User: The target is a SUKH superfamily protein from Cytophagales: MDKTWLEPWGVVSESQKAAIKNQLQAEITLYHPLFEEQLEPIGRSFASDDVLFLREGGKLAVVHLTWSGPGDDEYPLTEFFSTWSEFASKKMALDNLSY

The starting nanobody is: QVQLAETGGGLVQPGGARTLSCAASESISSFDAMGWYRQAPGKPRELVAEILDDGTTYYGDSLKGRFTISRDNAANTVNLQMNNLAPEDTALYYCNADRFLSYGIHSYWGQGTQVTVSS

This is the structural model for those sequences.
Amino acid sequence: MDKTWLEPWGVVSESQKAAIKNQLQAEITLYHPLFEEQLEPIGRSFASDDVLFLREGGKLAVVHLTWSGPGDDEYPLTEFFSTWSEFASKKMALDNLSY
Amino acid sequence: QVQLAETGGGLVQPGGARTLSCAASESISSFDAMGWYRQAPGKPRELVAEILDDGTTYYGDSLKGRFTISRDNAANTVNLQMNNLAPEDTALYYCNADRFLSYGIHSYWGQGTQVTVSS
Repeated sequence: MDKTWLEPWGVVSESQKAAIKNQLQAEITLYHPLFEEQLEPIGRSFASDDVLFLREGGKLAVVHLTWSGPGDDEYPLTEFFSTWSEFASKKMALDNLSY
Repeated sequence: QVQLAETGGGLVQPGGARTLSCAASESISSFDAMGWYRQAPGKPRELVAEILDDGTTYYGDSLKGRFTISRDNAANTVNLQMNNLAPEDTALYYCNADRFLSYGIHSYWGQGTQVTVSS
């Protein structure tokens, strides 16, 4: 399935994936909803610190990375989406309109 | 303010070759990664190639070894040699540069240069 990115959202490069995975690991603690989930960064906003992660079963999460130390049950702030279409309409399209 | 300027685009016949060049307003050695992306109409922007400051390179899966990224420190450019071009390579090609900072990833983009492969 071809996915269409709208600015400021775009694909994550291979070099960016490593930096993002390392930082996510530093921020996610046992209290966070994403603890121990297998996550793959697939997109990022070039206007913020938001990263789109692929979750199991084709589900998605947008994580607002703080680029700081460990978070808690609230931080890093996370938005959940069940499908690409939900992410695209509820997050990406709105970010594009305000970009 | 970092500025990236692409050159080398244009019309090319199938099977032809092109070299794209990206000049940076700052030393290319100051970036952790530089690369080329492309976007055809109605398709997502995709990675073509990237080169890290240590010389490591990555290429997009669909290129079949036809493209080569290289760094020219003397010219302060990052270049993309494209060979055996086909109509599916028609796209707007963007230069990109990244800095991996302790407080985030800073990405810089050029305006893009069009490559059109006529059938």

Advisor: All structures and binding outcomes here are computed predictions, not assay results.

User: Numbering each chain sequentially, does mutating the binder's phenylalanine 100 to tyrosine and glycine 104 to alanine weaken or strengthen its grip?

Advisor: It greatly weakens the predicted grip. In the starting CDR3 loop, Phe100 rests against target Ser15 and Gly104 grazes target Trp67. The mutant cannot be placed reliably, so neither mutation can be singled out.

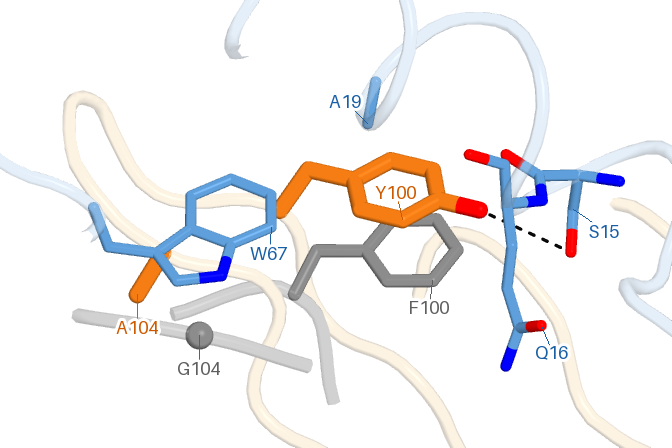
Phenylalanine 100 to tyrosine and glycine 104 to alanine (old gray, new orange), with target Ser15, Gln16, Ala19 and Trp67 in blue. Throughout, dashed lines are the polar contacts of just the one model drawn; the text counts only contacts that most of the models share.

User: What is the expected effect of aspartate 98 to asparagine, leucine 101 to isoleucine and tyrosine 103 to arginine?

Advisor: Binding is expected to diminish sharply. In CDR3, Asp98 hydrogen-bonds to target Gln16, while Leu101 and Tyr103 skim target Trp67. Asparagine could still form hydrogen bonds, but no dependable structure shows what changes.

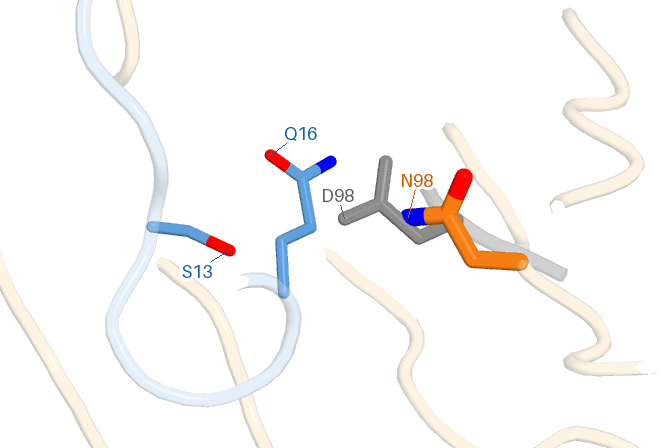
Aspartate 98 to asparagine, beside target Ser13 and Gln16.

User: Would glutamate 50 to proline with serine 107 to tyrosine make binding worse or better?

Advisor: Far worse, as modelled, with no convincing placement. Glu50 in CDR2 hydrogen-bonds to target Ser13, Ser15 and the backbone of Glu14 and Ser15. Binder Ser107 hydrogen-bonds to target Arg44. Proline cannot replace that carboxylate, and tyrosine may be too bulky.

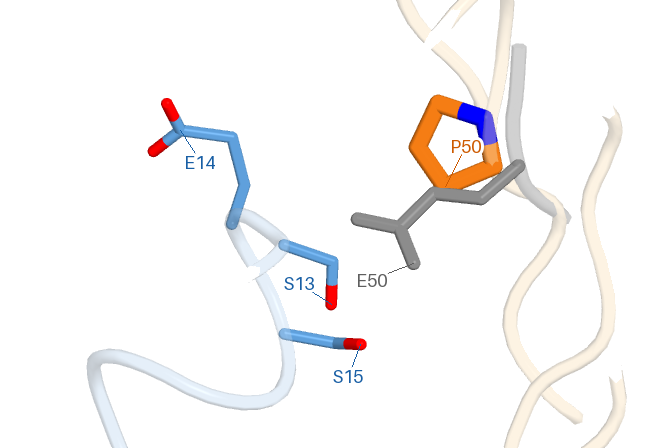
Glutamate 50 to proline, overlaid on the earlier pose, with target Ser13, Glu14 and Ser15.

User: Do leucine 52 to valine and serine 107 to threonine loosen or tighten the grip?

Advisor: They tighten the predicted grip, making this the best design so far. Val52 in CDR2 only brushes target Ser15, which leucine pressed against. Binder Thr107 keeps the hydrogen bond to target Arg44 and the contact with target Phe46. Its added methyl may suit that aromatic neighbour, though either mutation could be responsible.

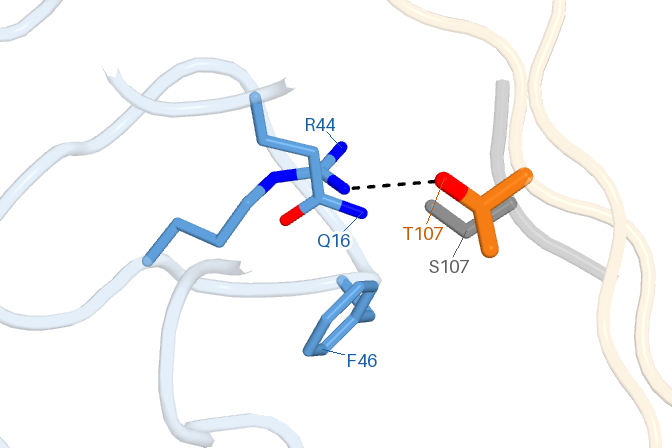
Serine 107 to threonine, with target Gln16, Arg44 and Phe46.

User: What should aspartate 98 to leucine and tyrosine 103 to asparagine do?

Advisor: They are expected to diminish binding greatly against the best design so far. Binder Leu98 touches target Gln16 without aspartate's hydrogen bond, and framework Tyr37 bonds there instead. Binder Asn103 still only skims target Trp67. Losses elsewhere may matter: binder Glu50's bond to the target Glu14 backbone, binder Ile105's backbone bond to target Arg44, and binder Phe100's contact with Gln16.

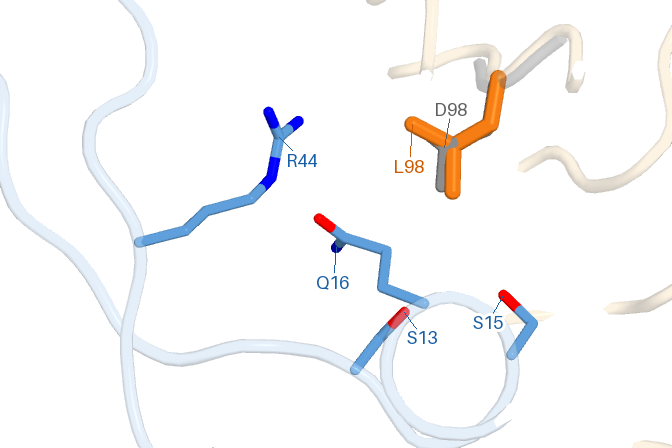
Aspartate 98 to leucine, with target Ser13, Ser15, Gln16 and Arg44.

User: Would phenylalanine 100 to tyrosine with serine 102 to arginine be worse or better?

Advisor: Far worse, by prediction. Binder Phe100 lies along the target helix at Ser15, Gln16 and Ala19, while Ser102 in CDR3 hardly reaches target Trp67. No trustworthy complex emerges to explain the loss.

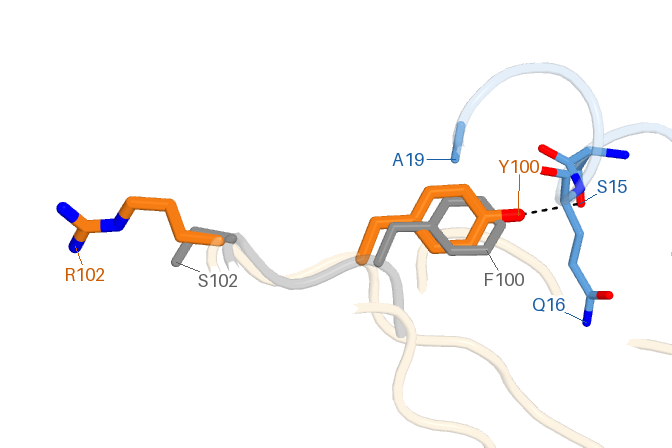
Phenylalanine 100 to tyrosine and serine 102 to arginine, with target Ser15, Gln16 and Ala19.

User: Does phenylalanine 100 to tyrosine with tyrosine 103 to asparagine weaken or strengthen the grip?

Advisor: It weakens the computed grip. Binder Tyr100 adds hydrogen bonds to target Ser15 and the Gln16 backbone but stops packing against Gln16. Binder Asn103 grazes target Asp49 as well as Trp67. New hydrogen bonds do not guarantee a gain.

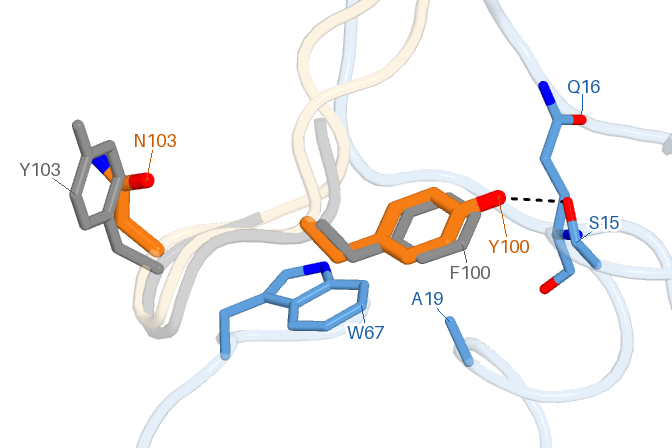
Phenylalanine 100 to tyrosine and tyrosine 103 to asparagine, with target Ser15, Gln16, Ala19 and Trp67.

User: What is expected from tyrosine 58 to histidine, phenylalanine 100 to tyrosine and serine 102 to arginine?

Advisor: Binding is expected to diminish. His58 in CDR2 keeps the contact with target Glu14, binder Tyr100 again bonds to the helix, and binder Arg102 stays peripheral. Framework Leu47 gains contact with target Ser13, perhaps outweighed as binder Asp98 loses its packing against target Gln16 and binder Ile105 its backbone bond to target Arg44.

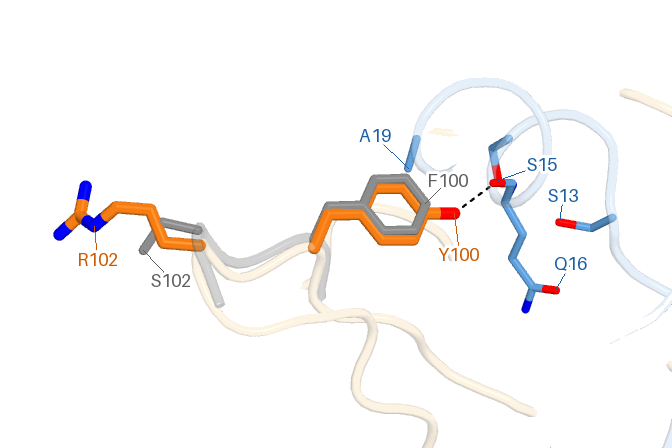
Phenylalanine 100 to tyrosine and serine 102 to arginine, with target Ser13, Ser15, Gln16 and Ala19.

User: Would aspartate 98 to leucine with serine 102 to arginine bind worse or better?

Advisor: Much worse, as predicted, with no reliable arrangement on the target. Leucine cannot make aspartate's hydrogen bond to target Gln16, and arginine adds bulk and charge near target Trp67. Either might unsettle CDR3.

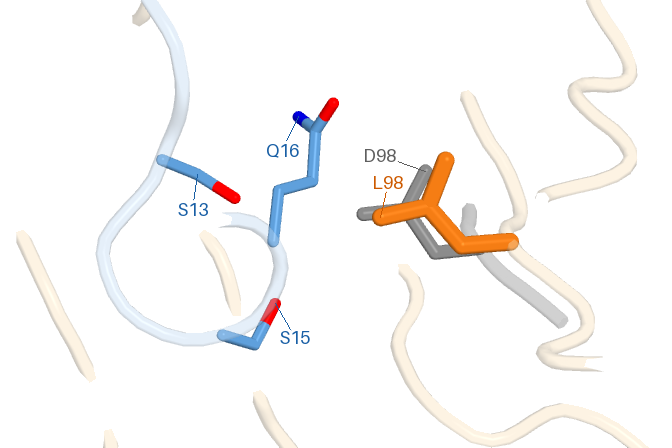
Aspartate 98 to leucine, with target Ser13, Ser15 and Gln16.

User: Do tyrosine 103 to tryptophan and glycine 104 to serine weaken or strengthen the hold?

Advisor: They severely weaken the modelled hold, leaving the binder's position uncertain. Both original residues only brush target Trp67, so contacts explain little. The loop may need glycine's backbone freedom.

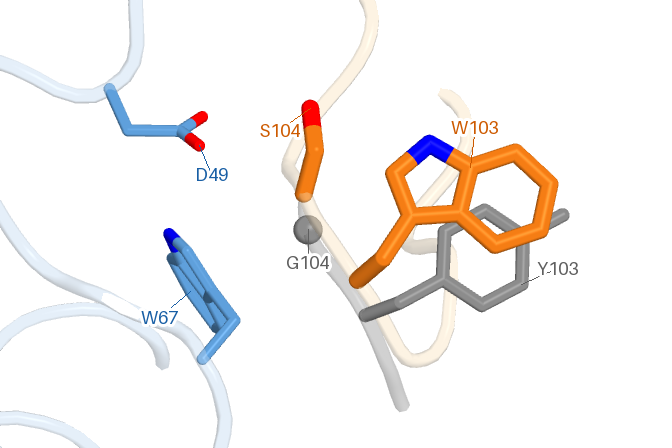
Tyrosine 103 to tryptophan and glycine 104 to serine, with target Asp49 and Trp67.

User: What effect should aspartate 98 to leucine, phenylalanine 100 to tyrosine and serine 102 to arginine have?

Advisor: A large drop in binding is expected. This trial alters binder Asp98 and Phe100, which both meet target Gln16, but the resulting complex is too uncertain to reveal new contacts.

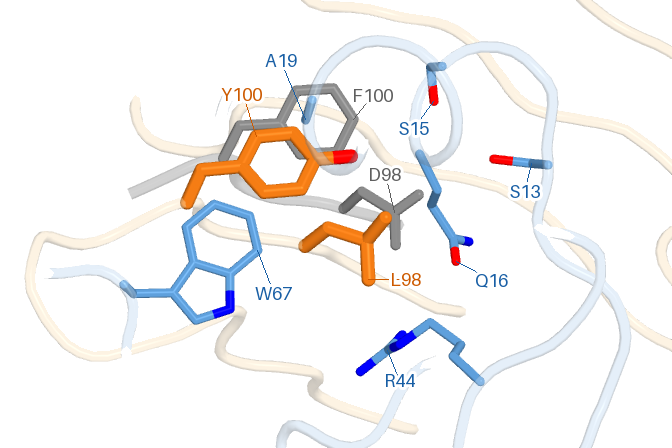
Phenylalanine 100 to tyrosine and aspartate 98 to leucine, with target residues including Ser15, Gln16 and Ala19.

User: Would alanine 33 to leucine, asparagine 96 to tryptophan and threonine 107 to tryptophan be worse or better?

Advisor: Far worse in the prediction, with no credible fit. Ala33 in CDR1 and Asn96 in CDR3 lightly touch target Ser15 and Gln16 respectively. Every replacement is larger, suggesting crowding, and binder position 107 loses the hydroxyl suited to target Arg44.

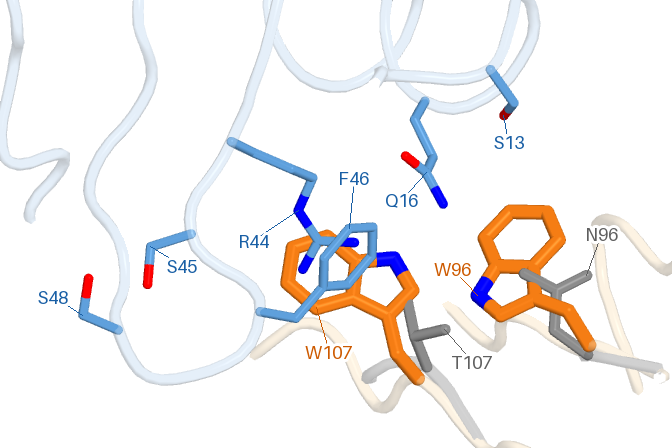
Threonine 107 and asparagine 96 each to tryptophan, overlaid on the earlier pose, with target residues including Gln16, Arg44 and Phe46.

User: Do tyrosine 58 to lysine, phenylalanine 100 to histidine and serine 102 to leucine loosen or tighten the grip?

Advisor: They greatly loosen the predicted grip. Lysine could complement target Glu14 but removes the ring lying against it, and histidine offers the target helix less hydrophobic surface. Without a dependable complex, these explanations are tentative.

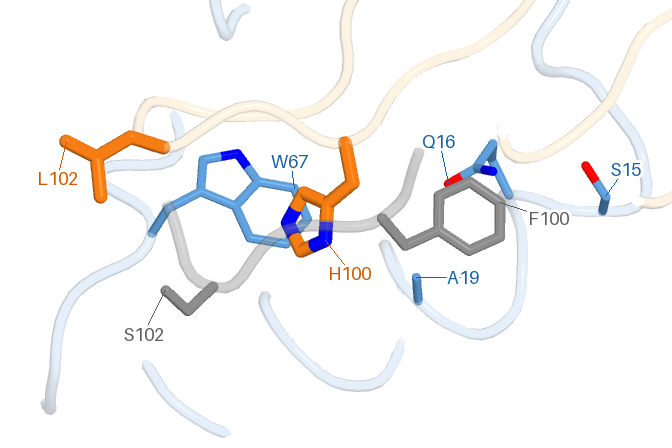
Phenylalanine 100 to histidine and serine 102 to leucine, with target Ser15, Gln16, Ala19 and Trp67.

User: What is the expected effect of valine 52 to isoleucine and phenylalanine 100 to tyrosine?

Advisor: Binding is expected to fall steeply. Binder Ile52, like valine, scarcely meets target Ser15, and binder Tyr100 makes its helix bonds. However, binder Glu50 loses its bond to the target Glu14 backbone, and binder Ile105 its packing against target Gln16. The extra bulk may displace these neighbours.

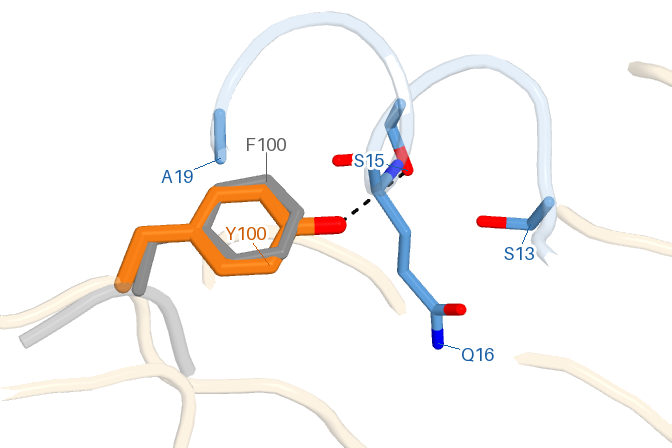
Phenylalanine 100 to tyrosine, with target Ser13, Ser15, Gln16 and Ala19.

User: Would tyrosine 58 to histidine with asparagine 96 to isoleucine bind worse or better?

Advisor: Better, as modelled, and this becomes the best design so far. Binder His58 stays against target Glu14, while binder Ile96 gives up a faint touch on target Gln16. The benefit may come from reseating: binder Tyr37 now hydrogen-bonds to the target Val11 backbone, and binder Leu47 and Ile105 meet target Ser13 and Ala19 respectively.

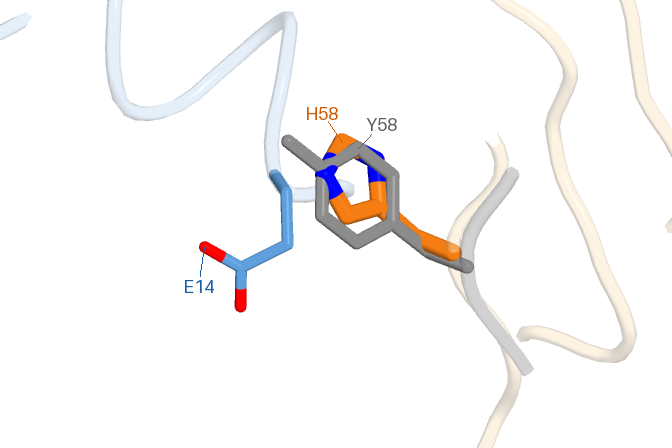
Tyrosine 58 to histidine, beside target Glu14.

User: Do aspartate 98 to leucine, phenylalanine 100 to tyrosine and tyrosine 103 to asparagine weaken or strengthen the grip?

Advisor: They strengthen the predicted grip and are carried forward. Binder Leu98 rests against target Gln16, framework Tyr37 takes over the hydrogen bond, and binder Tyr100 bonds to target Ser15 and the Gln16 backbone. Binder Asn103 stays marginal, and binder Glu50 gains packing against target Ser13. Binder Ile105 loses its packing against target Gln16 and Ala19 and its backbone bond to target Arg44. Each mutation appears in earlier losing trials, so the gain probably depends on their combination or on binder His58 and Ile96.

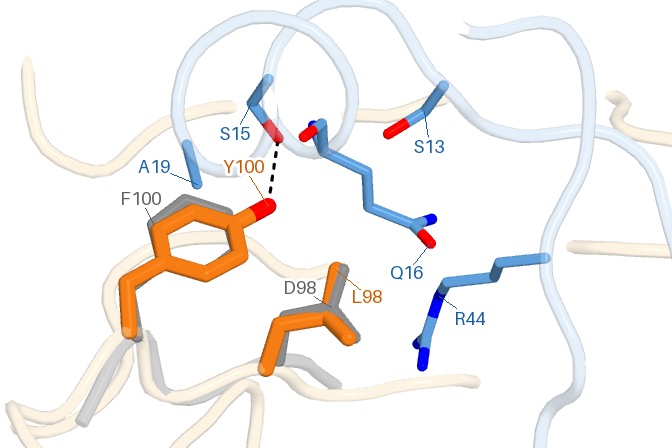
Phenylalanine 100 to tyrosine and aspartate 98 to leucine, with target residues including Ser15, Gln16 and Ala19.

User: What is expected from tyrosine 100 to phenylalanine, glycine 104 to serine and threonine 107 to aspartate?

Advisor: Binding is expected to diminish greatly. Binder Phe100 lacks the helix hydrogen bonds, and binder Ser104 still only grazes target Trp67. Binder Asp107 forms a salt bridge with target Arg44 but no longer lies against target Phe46. The charge pair apparently cannot repay the losses.

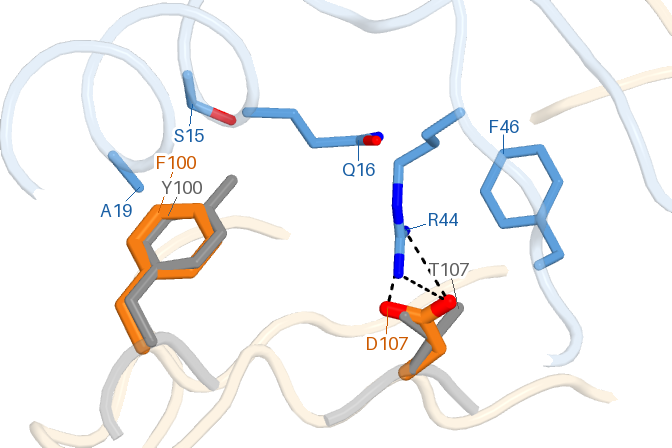
Tyrosine 100 to phenylalanine and threonine 107 to aspartate, with target Ser15, Gln16, Ala19, Arg44 and Phe46.

User: Which design is best overall?

Advisor: The one carrying Val52, His58, Ile96, Leu98, Tyr100, Asn103 and Thr107. It has a confidently modelled interface and is predicted to bind far better than the start: QVQLAETGGGLVQPGGARTLSCAASESISSFDAMGWYRQAPGKPRELVAEIVDDGTTHYGDSLKGRFTISRDNAANTVNLQMNNLAPEDTALYYCIALRYLSNGIHTYWGQGTQVTVSS

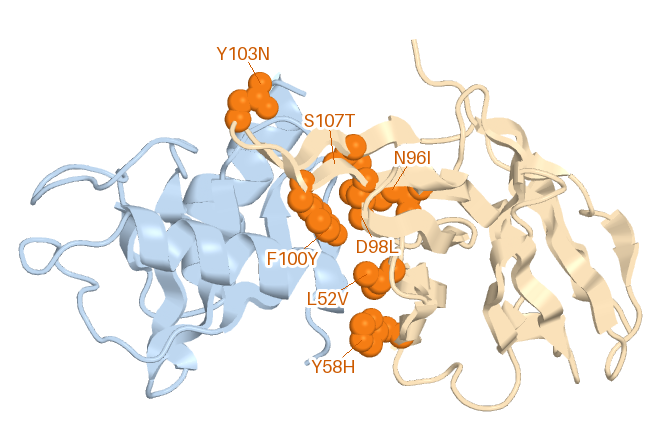
The final complex, target pale blue and binder pale orange, with mutated side chains as orange spheres.

User: What does this target want from a binder?

Advisor: The predictions favor hydrogen bonds and snug packing around target Ser13 to Ala19. The binder supplies these through a carboxylate at 50, a ring at 58, and Tyr37, Leu98 and Tyr100 around target Gln16, although Leu98 and Tyr100 succeed only together, alongside His58, Ile96 and Asn103.

At binder position 107, they favor a small hydroxyl-bearing side chain that serves both target Arg44 and Phe46. Hydrophobic Ile105 in CDR3 covers target Ile20 and Trp67. The framework contributes too, with Trp109 against target Phe46 and Arg45 in a salt bridge with target Glu7.

In the binder, the predictions discourage proline at 50, bulky aromatics or aspartate at 107, and replacing Ser102 or Gly104, though each of these appears only alongside other mutations.